Fitting a nanobody to the helical face of RelE

How can a binder cover an oily patch while satisfying the charged and polar groups around it? This site on RelE, an addiction module toxin from Bacteroidota, mixes aromatic and aliphatic side chains with lysines, acids and asparagines, mostly on helices beside a strand.

Target sequence: MSFNINYTPFFEKEFKKLYKKHRSLKDDLNKLINQLAENPQAGESIGNDCYKIRMSISSKGKGKSGGARIITHVKFVNEKVFLVSIYDKSDISTIAEEQILIRLQNIK

Starting nanobody (VHH): QLQLVESGGGLVQAGGSMRLSCAASGSISNLAMGWHRQAPGKQRELVAKILLFIPEYDDSVKGRFTISRDNTKNTVYLQMNSLKVEDTAVYYCAAAKQDYAAPSYWGQGTQVTVSS

The predicted pose of the binder on its target:
Amino acid sequence: MSFNINYTPFFEKEFKKLYKKHRSLKDDLNKLINQLAENPQAGESIGNDCYKIRMSISSKGKGKSGGARIITHVKFVNEKVFLVSIYDKSDISTIAEEQILIRLQNIK
Amino acid sequence: QLQLVESGGGLVQAGGSMRLSCAASGSISNLAMGWHRQAPGKQRELVAKILLFIPEYDDSVKGRFTISRDNTKNTVYLQMNSLKVEDTAVYYCAAAKQDYAAPSYWGQGTQVTVSS
């Protein structure tokens, strides 16, 4: 069963910022969304049908300085996964729950 | 087997606008979607492609054409403005499993004719 992958304006804005710094990010994300379509609950559950997924940033080289984190929200009845946030772990440690909840209000 | 069906083609005067649609029989959210065109006697060429929300355009159409997608409707669009006679071609919707891969799926094509 294949879920439809969607994204929010918040995610798009954050992705564009990181993409300017990390040119592999488009290909990195494409691989992840193919996995999410088949496994919508991938990653660590963080409540509210949200998950935190780790994603390597291939253009960062071999040094493991953390990769990107993606916050997802799964609408199981609609068979949709929404990409809520993306951030570089080296820039911030995590996104606050309050910010996640605000972003969920824009998902219907 | 994903099926792609183009619509919206026809006759338009130079300087005019036209919007093409491509309806997919299944989810396209994970696919690189694109539009190609083939003018009489020429090879098929890429016009525009889009992965997620990131478009790329052939230089000949930059600033005039806009590719977009609506994953909830499994549909891809090509908005064509400031049309030129040189844009006359059969336009094909295409889908690839990865951004740089050759398309795995093709539509039947829709004719766009730009008259002077």
């Amino acid at each position: 069963m294949s879920f439809n992958i969607n994204y929010t304006p918040f995610f798009e804005k954050e992705f564009k910022k990181l993409y300017k710094k990390h040119r592999s990010l488009k290909d990195d994300l494409n691989k992840l969304i193919n996995q999410l379509a088949e496994n919508p609950q991938a990653g660590e559950s963080i409540g509210n049908d949200c998950y935190k997924i780790r994603m390597s940033i291939s253009s960062k080289g071999k040094g493991k300085s953390g990769g990107a984190r993606i916050i997802t929200h799964v609408k199981f009845v609609n068979e949709k996964v929404f990409l809520v946030s993306i951030y570089d772990k080296s820039d911030i440690s995590t996104i606050a729950e309050e910010q996640i909840l605000i972003r969920l209000q824009n998902i219907k | 087997q994903l099926q792609l069906v183009e619509s919206g083609g026809g006759l338009v005067q130079a300087g005019g606008s036209m919007r093409l649609s491509c309806a997919a029989s299944g989810s396209i959210s994970n696919l690189a979607m694109g539009w190609h065109r083939q003018a009489p006697g020429k090879q098929r060429e890429l016009v525009a492609k889009i992965l997620l929300f990131i478009p790329e355009y052939d230089d000949s159409v930059k600033g005039r054409f806009t590719i977009s997608r609506d994953n909830t409707k499994n549909t891809v669009y090509l908005q064509m403005n400031s049309l030129k006679v040189e844009d006359t071609a059969v336009y094909y919707c295409a889908a690839a499993k990865q951004d740089y891969a050759a398309p795995s799926y093709w539509g039947q094509g829709t004719q766009v004719t730009v008259s002077s």

All structures and effects on binding described here are computed predictions, not laboratory measurements. Residues are numbered sequentially along each chain, without an antibody scheme. Swaps always name binder residues, and each step starts from the parent, the best design so far.

Problem: Q98 and Y100 in CDR3 have no steady contact with the target. What does Q98D+Y100K do?

Solution: It gives a better predicted binder, which becomes the parent. K100 forms a salt bridge with target D27, and D98 grazes target N30 and N34. Contacts also rearrange in CDR1, where S27 gains a hydrogen bond to target N4. The charge pairing may help, but neither swap is tested alone.

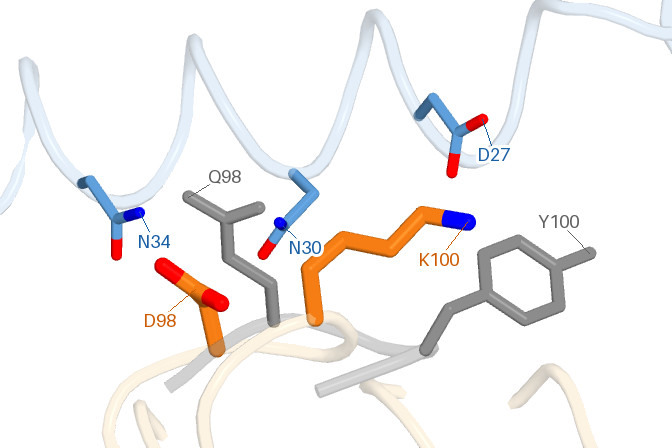
Q98D+Y100K, with old side chains in gray, new ones in orange, and target D27, N30 and N34 in blue. In every panel, a dashed line is a polar contact in that particular model; the description keeps to bonds found in a majority of the models.

Problem: A32 in CDR1 also lacks a steady target contact. How does A32V fare?

Solution: The variant is a far better predicted binder and is carried forward. V32 only brushes target N30, but binder I54 now rests against target Y19, the K97 backbone hydrogen-bonds to target N30, and D98 to target N34. The larger, branched side chain may work indirectly by settling the loops.

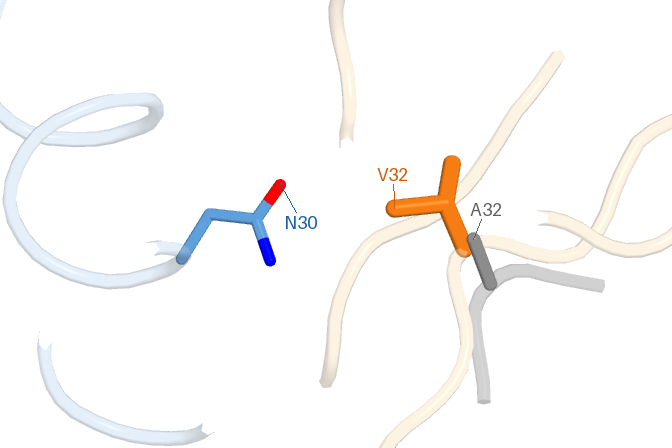
A32V beside target N30.

Problem: F53 in CDR2 nestles among target Y7, F11, E12, F15 and K16. What follows from F53R?

Solution: A far poorer predicted binder results, with no reliable placement on the target. Arginine probably brings charge into a largely aromatic pocket, at a cost that nearby target E12 cannot repay.

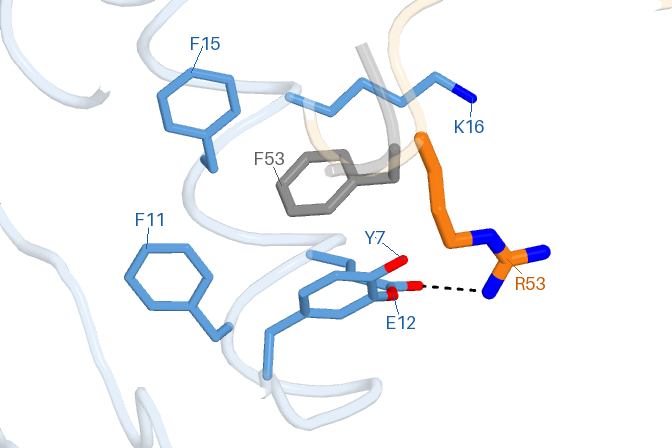
F53R with target Y7, F11, E12, F15 and K16.

Problem: L51 in CDR2 lies against target K26 and N30. What happens with L51F?

Solution: This is a poorer predicted binder. The ring additionally reaches target L29 and I33, but CDR3 loses the hydrogen bonds from K97 to target N30 and from D98 to target N34. The added bulk may displace that loop.

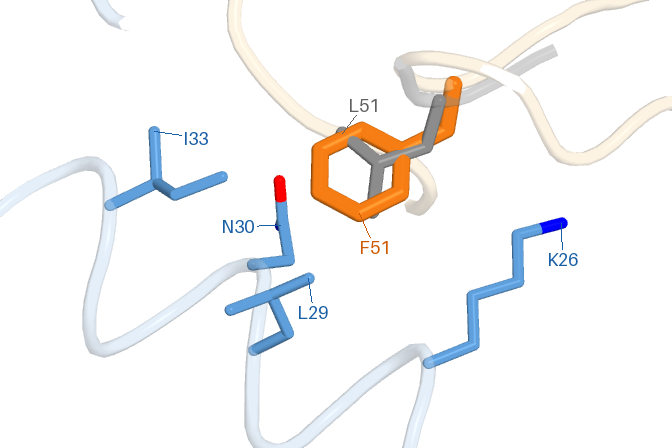
L51F with target K26, L29, N30 and I33.

Problem: The backbone of K97 in CDR3 hydrogen-bonds to target N30 and N34. Does K97N change anything?

Solution: Predicted binding is about the same, and the parent stays. N97 only skims those asparagines, which suggests that the lysine side chain contributes little.

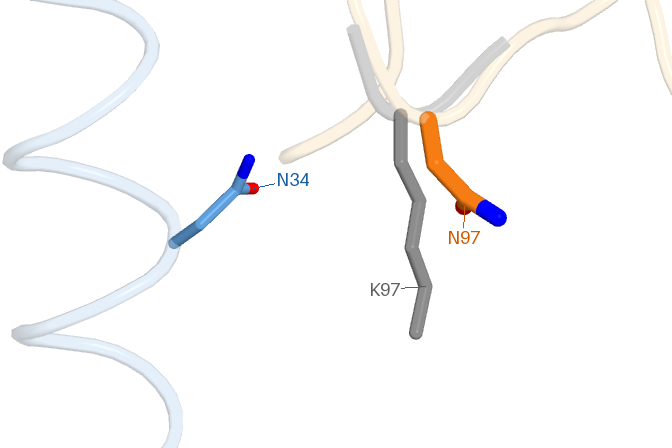
K97N beside target N34.

Problem: L31 in CDR1 has no steady contact, K97 bonds through its backbone, and K100 only grazes target D27 in this parent. What of L31M+K97R+K100G?

Solution: It is an equally good predicted binder, or nearly so, and is not kept. R97 preserves the backbone bonds, while M31 and G100 make no lasting contact. The lysine at 100 appears dispensable here.

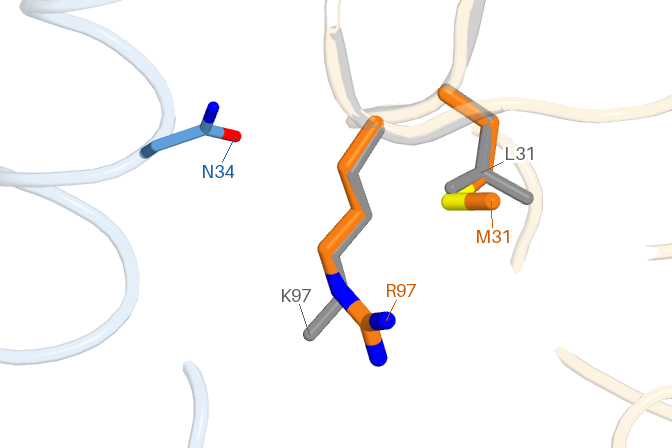
L31M+K97R with target N34.

Problem: F53 touches target Y7, F11, E12, F15 and K16. How does F53M compare?

Solution: Methionine makes a far poorer predicted binder. It keeps the other neighbours but misses target F11. The pose shifts, and binder N30 loses its hydrogen bonds to the backbone of target F3 and I5, although S29 picks up target I5 and Y7. Hydrophobicity alone seems insufficient without the ring's shape.

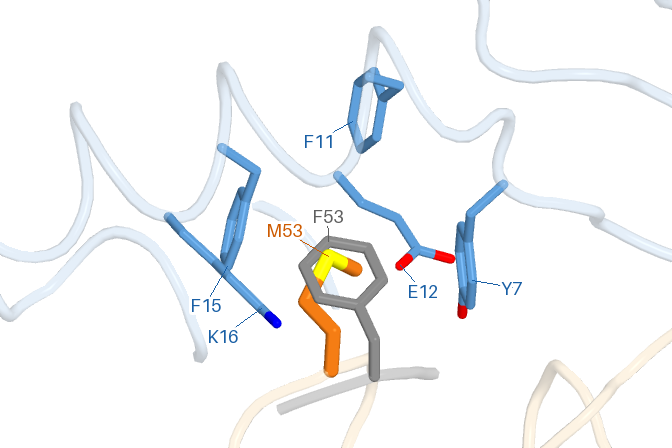
F53M with target Y7, F11, E12, F15 and K16.

Problem: M33 in CDR1 makes no steady contact, L51 meets target K26 and N30, and the K97 backbone holds target N30 and N34. What does M33V+L51W+K97R do?

Solution: The result is a poorer predicted binder. W51 adds target L29 and I33 and hydrogen-bonds to target N30, but neither V33 nor R97 engages the target. The salt bridge from E56 to target K26 disappears, as does the bond from D98 to target N34. The resemblance to L51F suggests crowding, though the swaps are not separated.

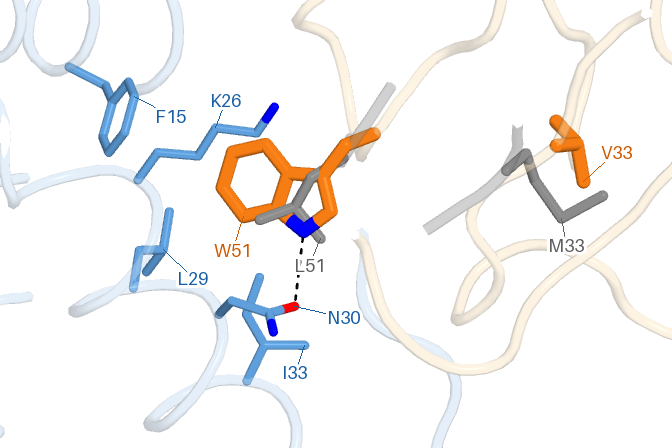
M33V+L51W with target F15, K26, L29, N30 and I33.

Problem: I54 in CDR2 presses against target F15, Y19 and K26, and D98 hydrogen-bonds to target N34. Where does I54G+D98E lead?

Solution: It leads to a far poorer predicted binder, whose pose is uncertain. Glycine presumably leaves a hydrophobic patch uncovered and loosens the loop, although the longer acid at 98 may contribute.

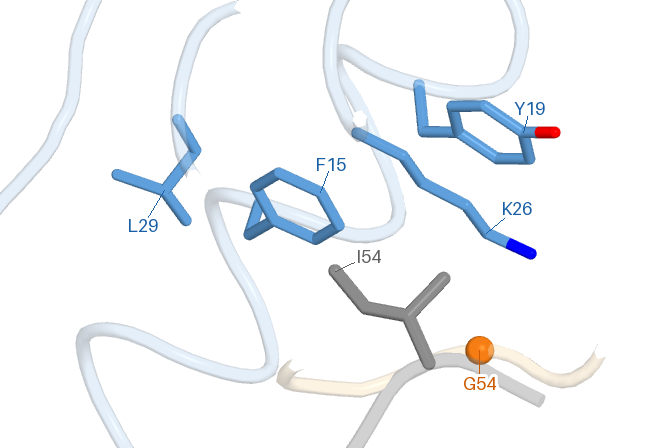
I54G with target F15, Y19, K26 and L29.

Problem: F53 occupies the aromatic pocket, while D99 in CDR3 forms a salt bridge with target K26 and a backbone hydrogen bond to target N30. How does F53I+D99N fare?

Solution: This pair yields a far poorer predicted binder. I53 misses target F11, binder N30 lets go of target F3 and I5, and N99 only brushes target K26 and D27. The pattern echoes F53M, so the missing ring is a likely cause, perhaps alongside the lost charge.

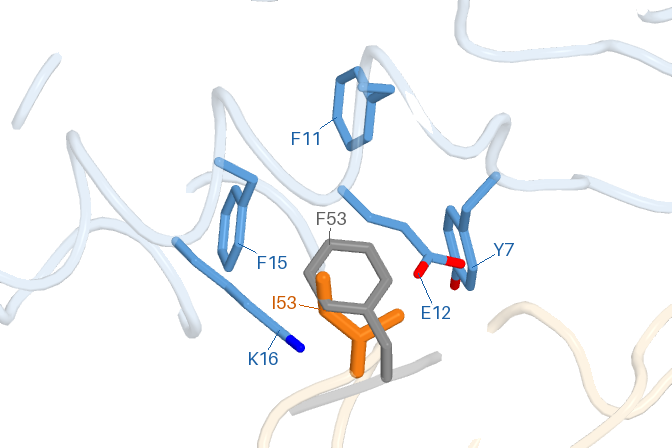
F53I with target Y7, F11, E12, F15 and K16.

Problem: S29 in CDR1 hydrogen-bonds to target N4, L51 touches target K26 and N30, and F53 sits in its pocket. What comes of S29K+L51I+F53P?

Solution: The design is a far poorer predicted binder and cannot be placed with confidence. Proline removes the aromatic ring and constrains the backbone, making it the main suspect, though no swap is isolated.

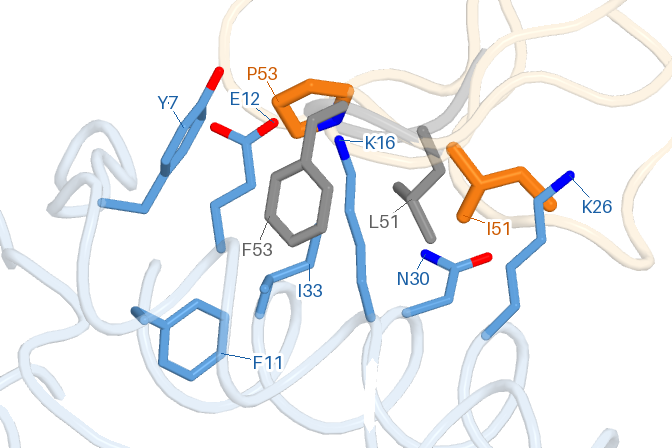
L51I+F53P laid onto the parent's pose, with target Y7, F11, E12, K16, K26, N30 and I33.

Problem: E56 in CDR2 and D99 in CDR3 each form a salt bridge with target K26. What does E56D+D99V do?

Solution: It gives a comparable predicted binder, so the parent stands. D56 keeps its salt bridge, V99 retains packing against target K26 and the backbone bond to target N30, and L51 gains target I33. The charge at 99 seems optional while 56 remains acidic.

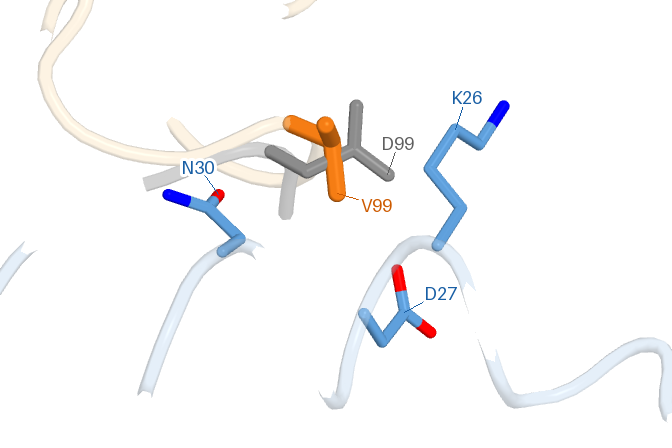
D99V with target K26, D27 and N30.

Problem: The ring of F53 meets target Y7, F11, E12, F15 and K16. What is the effect of F53H?

Solution: Histidine makes a far poorer predicted binder, with no dependable pose. Its ring is aromatic but smaller and more polar, so the pocket appears to need size and hydrophobicity together.

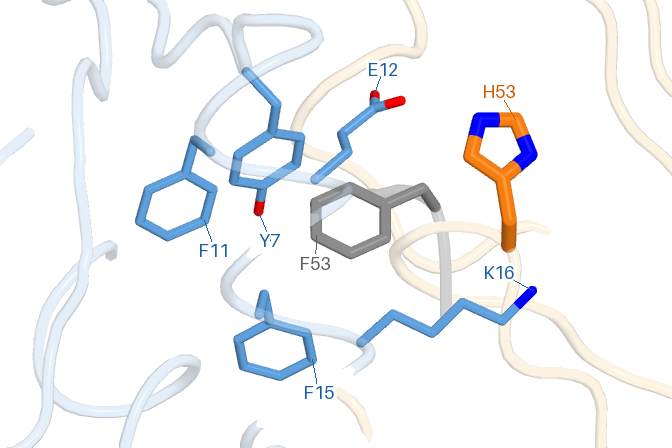
F53H with target Y7, F11, E12, F15 and K16.

Problem: I54 covers target F15, Y19 and K26. How does I54Q turn out?

Solution: It is a far poorer predicted binder, and no convincing pose emerges. A polar amide is probably ill suited to aromatic rings and the hydrocarbon stem of a lysine.

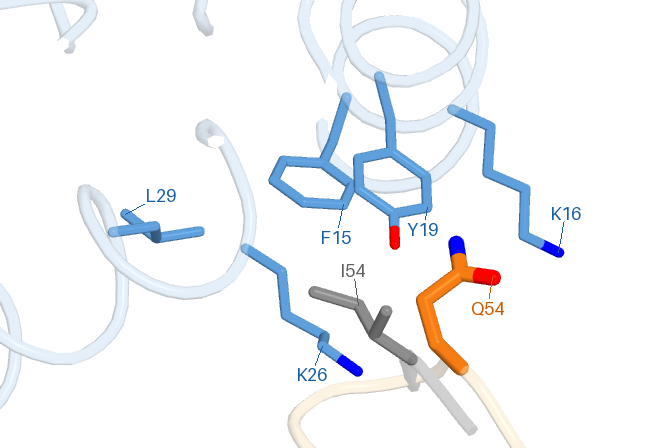
I54Q with target F15, K16, Y19, K26 and L29.

Problem: S27 and S29 in CDR1 hydrogen-bond to target N4. What happens with S27L+S29Y?

Solution: A poorer predicted binder emerges. L27 leans on target N4, and Y29 on target I5, I33 and A37. The pose shifts, and binder N30 trades its bonds to the backbone of target F3 and I5 for target N34. The new packing apparently fails to make up for the disturbed polar contacts.

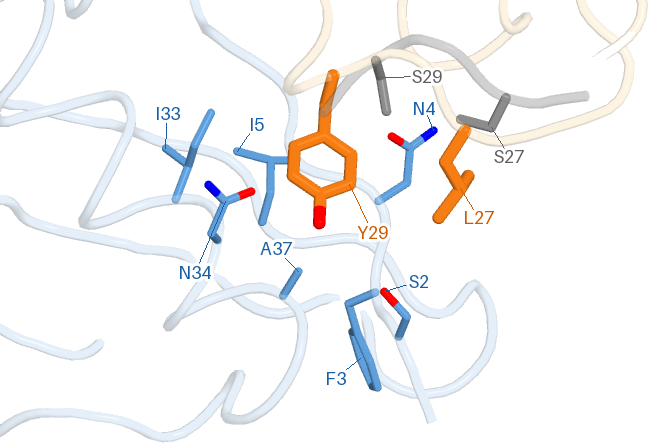
S27L+S29Y with target S2, F3, N4, I5, I33, N34 and A37.

Problem: E56 pairs with target K26, the K97 backbone bonds to target N30 and N34, and K100 grazes target D27. What of E56D+K97R+K100N?

Solution: This is a better predicted binder and becomes the parent. D56 and R97 preserve the existing interactions, and N100 hydrogen-bonds to target D27. D98 loses its bond to target N34, and binder K49 approaches the like-charged target K26. Since E56D and K97R each appear in neutral steps, N100 is a plausible contributor, but it is not tested alone.

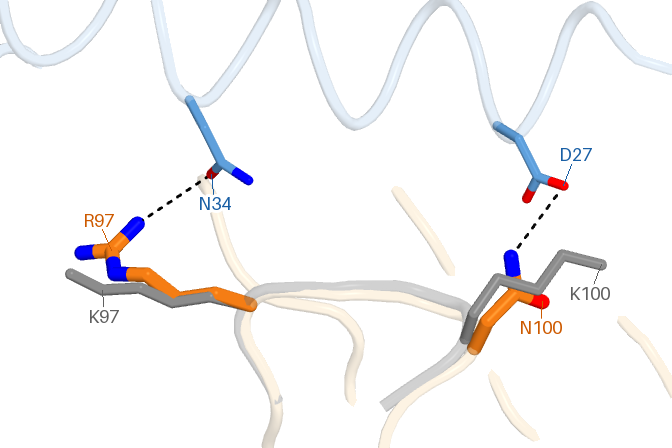
K97R+K100N with target D27 and N34.

Problem: L51 now touches target K26, N30 and I33. How does L51Y compare?

Solution: Tyrosine gives a far poorer predicted binder. It touches and hydrogen-bonds to target N30 but loses target K26 and I33, and the R97 backbone releases target N30. As with the other large rings here, bulk seems to disturb CDR3.

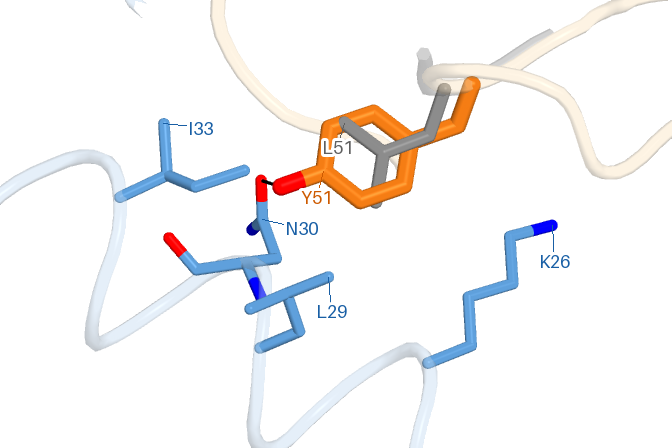
L51Y with target K26, L29, N30 and I33.

Problem: S27 and S29 bond to target N4, and I54 rests on target F15, Y19 and K26. What does S27E+S29F+I54L do?

Solution: The variant is a far poorer predicted binder. E27 still bonds to target N4, F29 merely lies against it, and L54 keeps the same neighbours as isoleucine. These modest contact changes do not explain so large a drop.

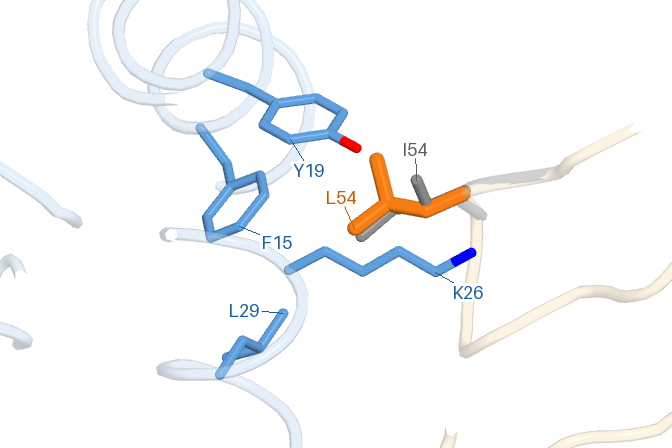
I54L with target F15, Y19, K26 and L29.

Problem: D56 forms a salt bridge with target K26. What follows from D56A?

Solution: Alanine leaves a far poorer predicted binder. It makes no steady contact, and the R97 backbone loses target N30. Since either glutamate or aspartate serves at 56, the negative charge is probably what matters.

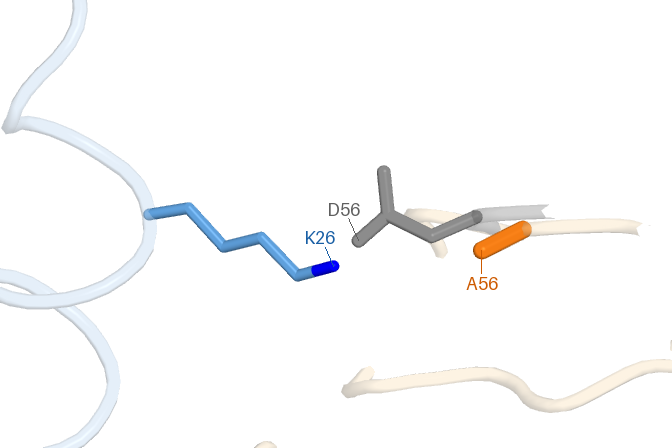
D56A beside target K26.

The best design overall comes from the E56D+K97R+K100N step. It differs from the start by A32V+E56D+K97R+Q98D+Y100N and is a far better predicted binder, with a confidently modelled interface.

Final sequence: QLQLVESGGGLVQAGGSMRLSCAASGSISNLVMGWHRQAPGKQRELVAKILLFIPDYDDSVKGRFTISRDNTKNTVYLQMNSLKVEDTAVYYCAAARDDNAAPSYWGQGTQVTVSS

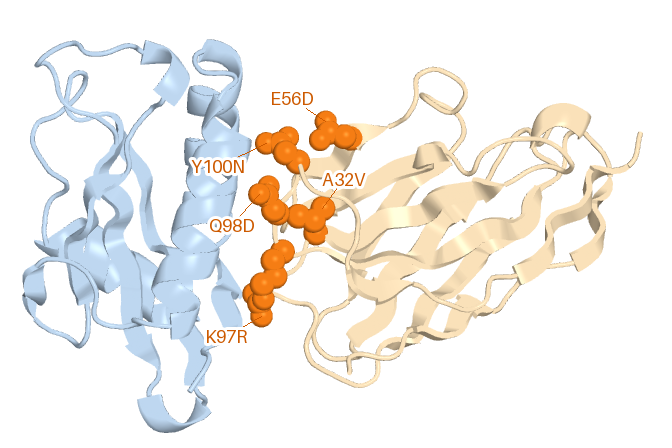
The whole final complex, with the target in pale blue, the binder in pale orange, and side chains that differ from the start as orange spheres.

Against this target, the predictions favor a hydrophobic CDR2 with an acid beside it. They prefer phenylalanine at 53 among target Y7, F11 and F15, isoleucine at 54 against target F15 and Y19, and leucine at 51 against target K26, N30 and I33. Aspartate or glutamate at 56 pairs with target K26.

Around that core, they favor valine at 32, apparently for loop support, and small polar residues in CDR1, where binder S27, S29 and N30 hydrogen-bond along target F3, N4 and I5. CDR3 is more tolerant, perhaps because 97 and 99 bond partly through their backbones, and the best design offers target D27 a polar partner at 100.

The predictions argue against replacing F53, making 54 polar, placing an aromatic ring at 51 or removing the charge at 56. Less certainly, they also disfavor bulky residues at 27 and 29. A side chain that touches more of the target can still lower predicted binding when its neighbours lose their hydrogen bonds.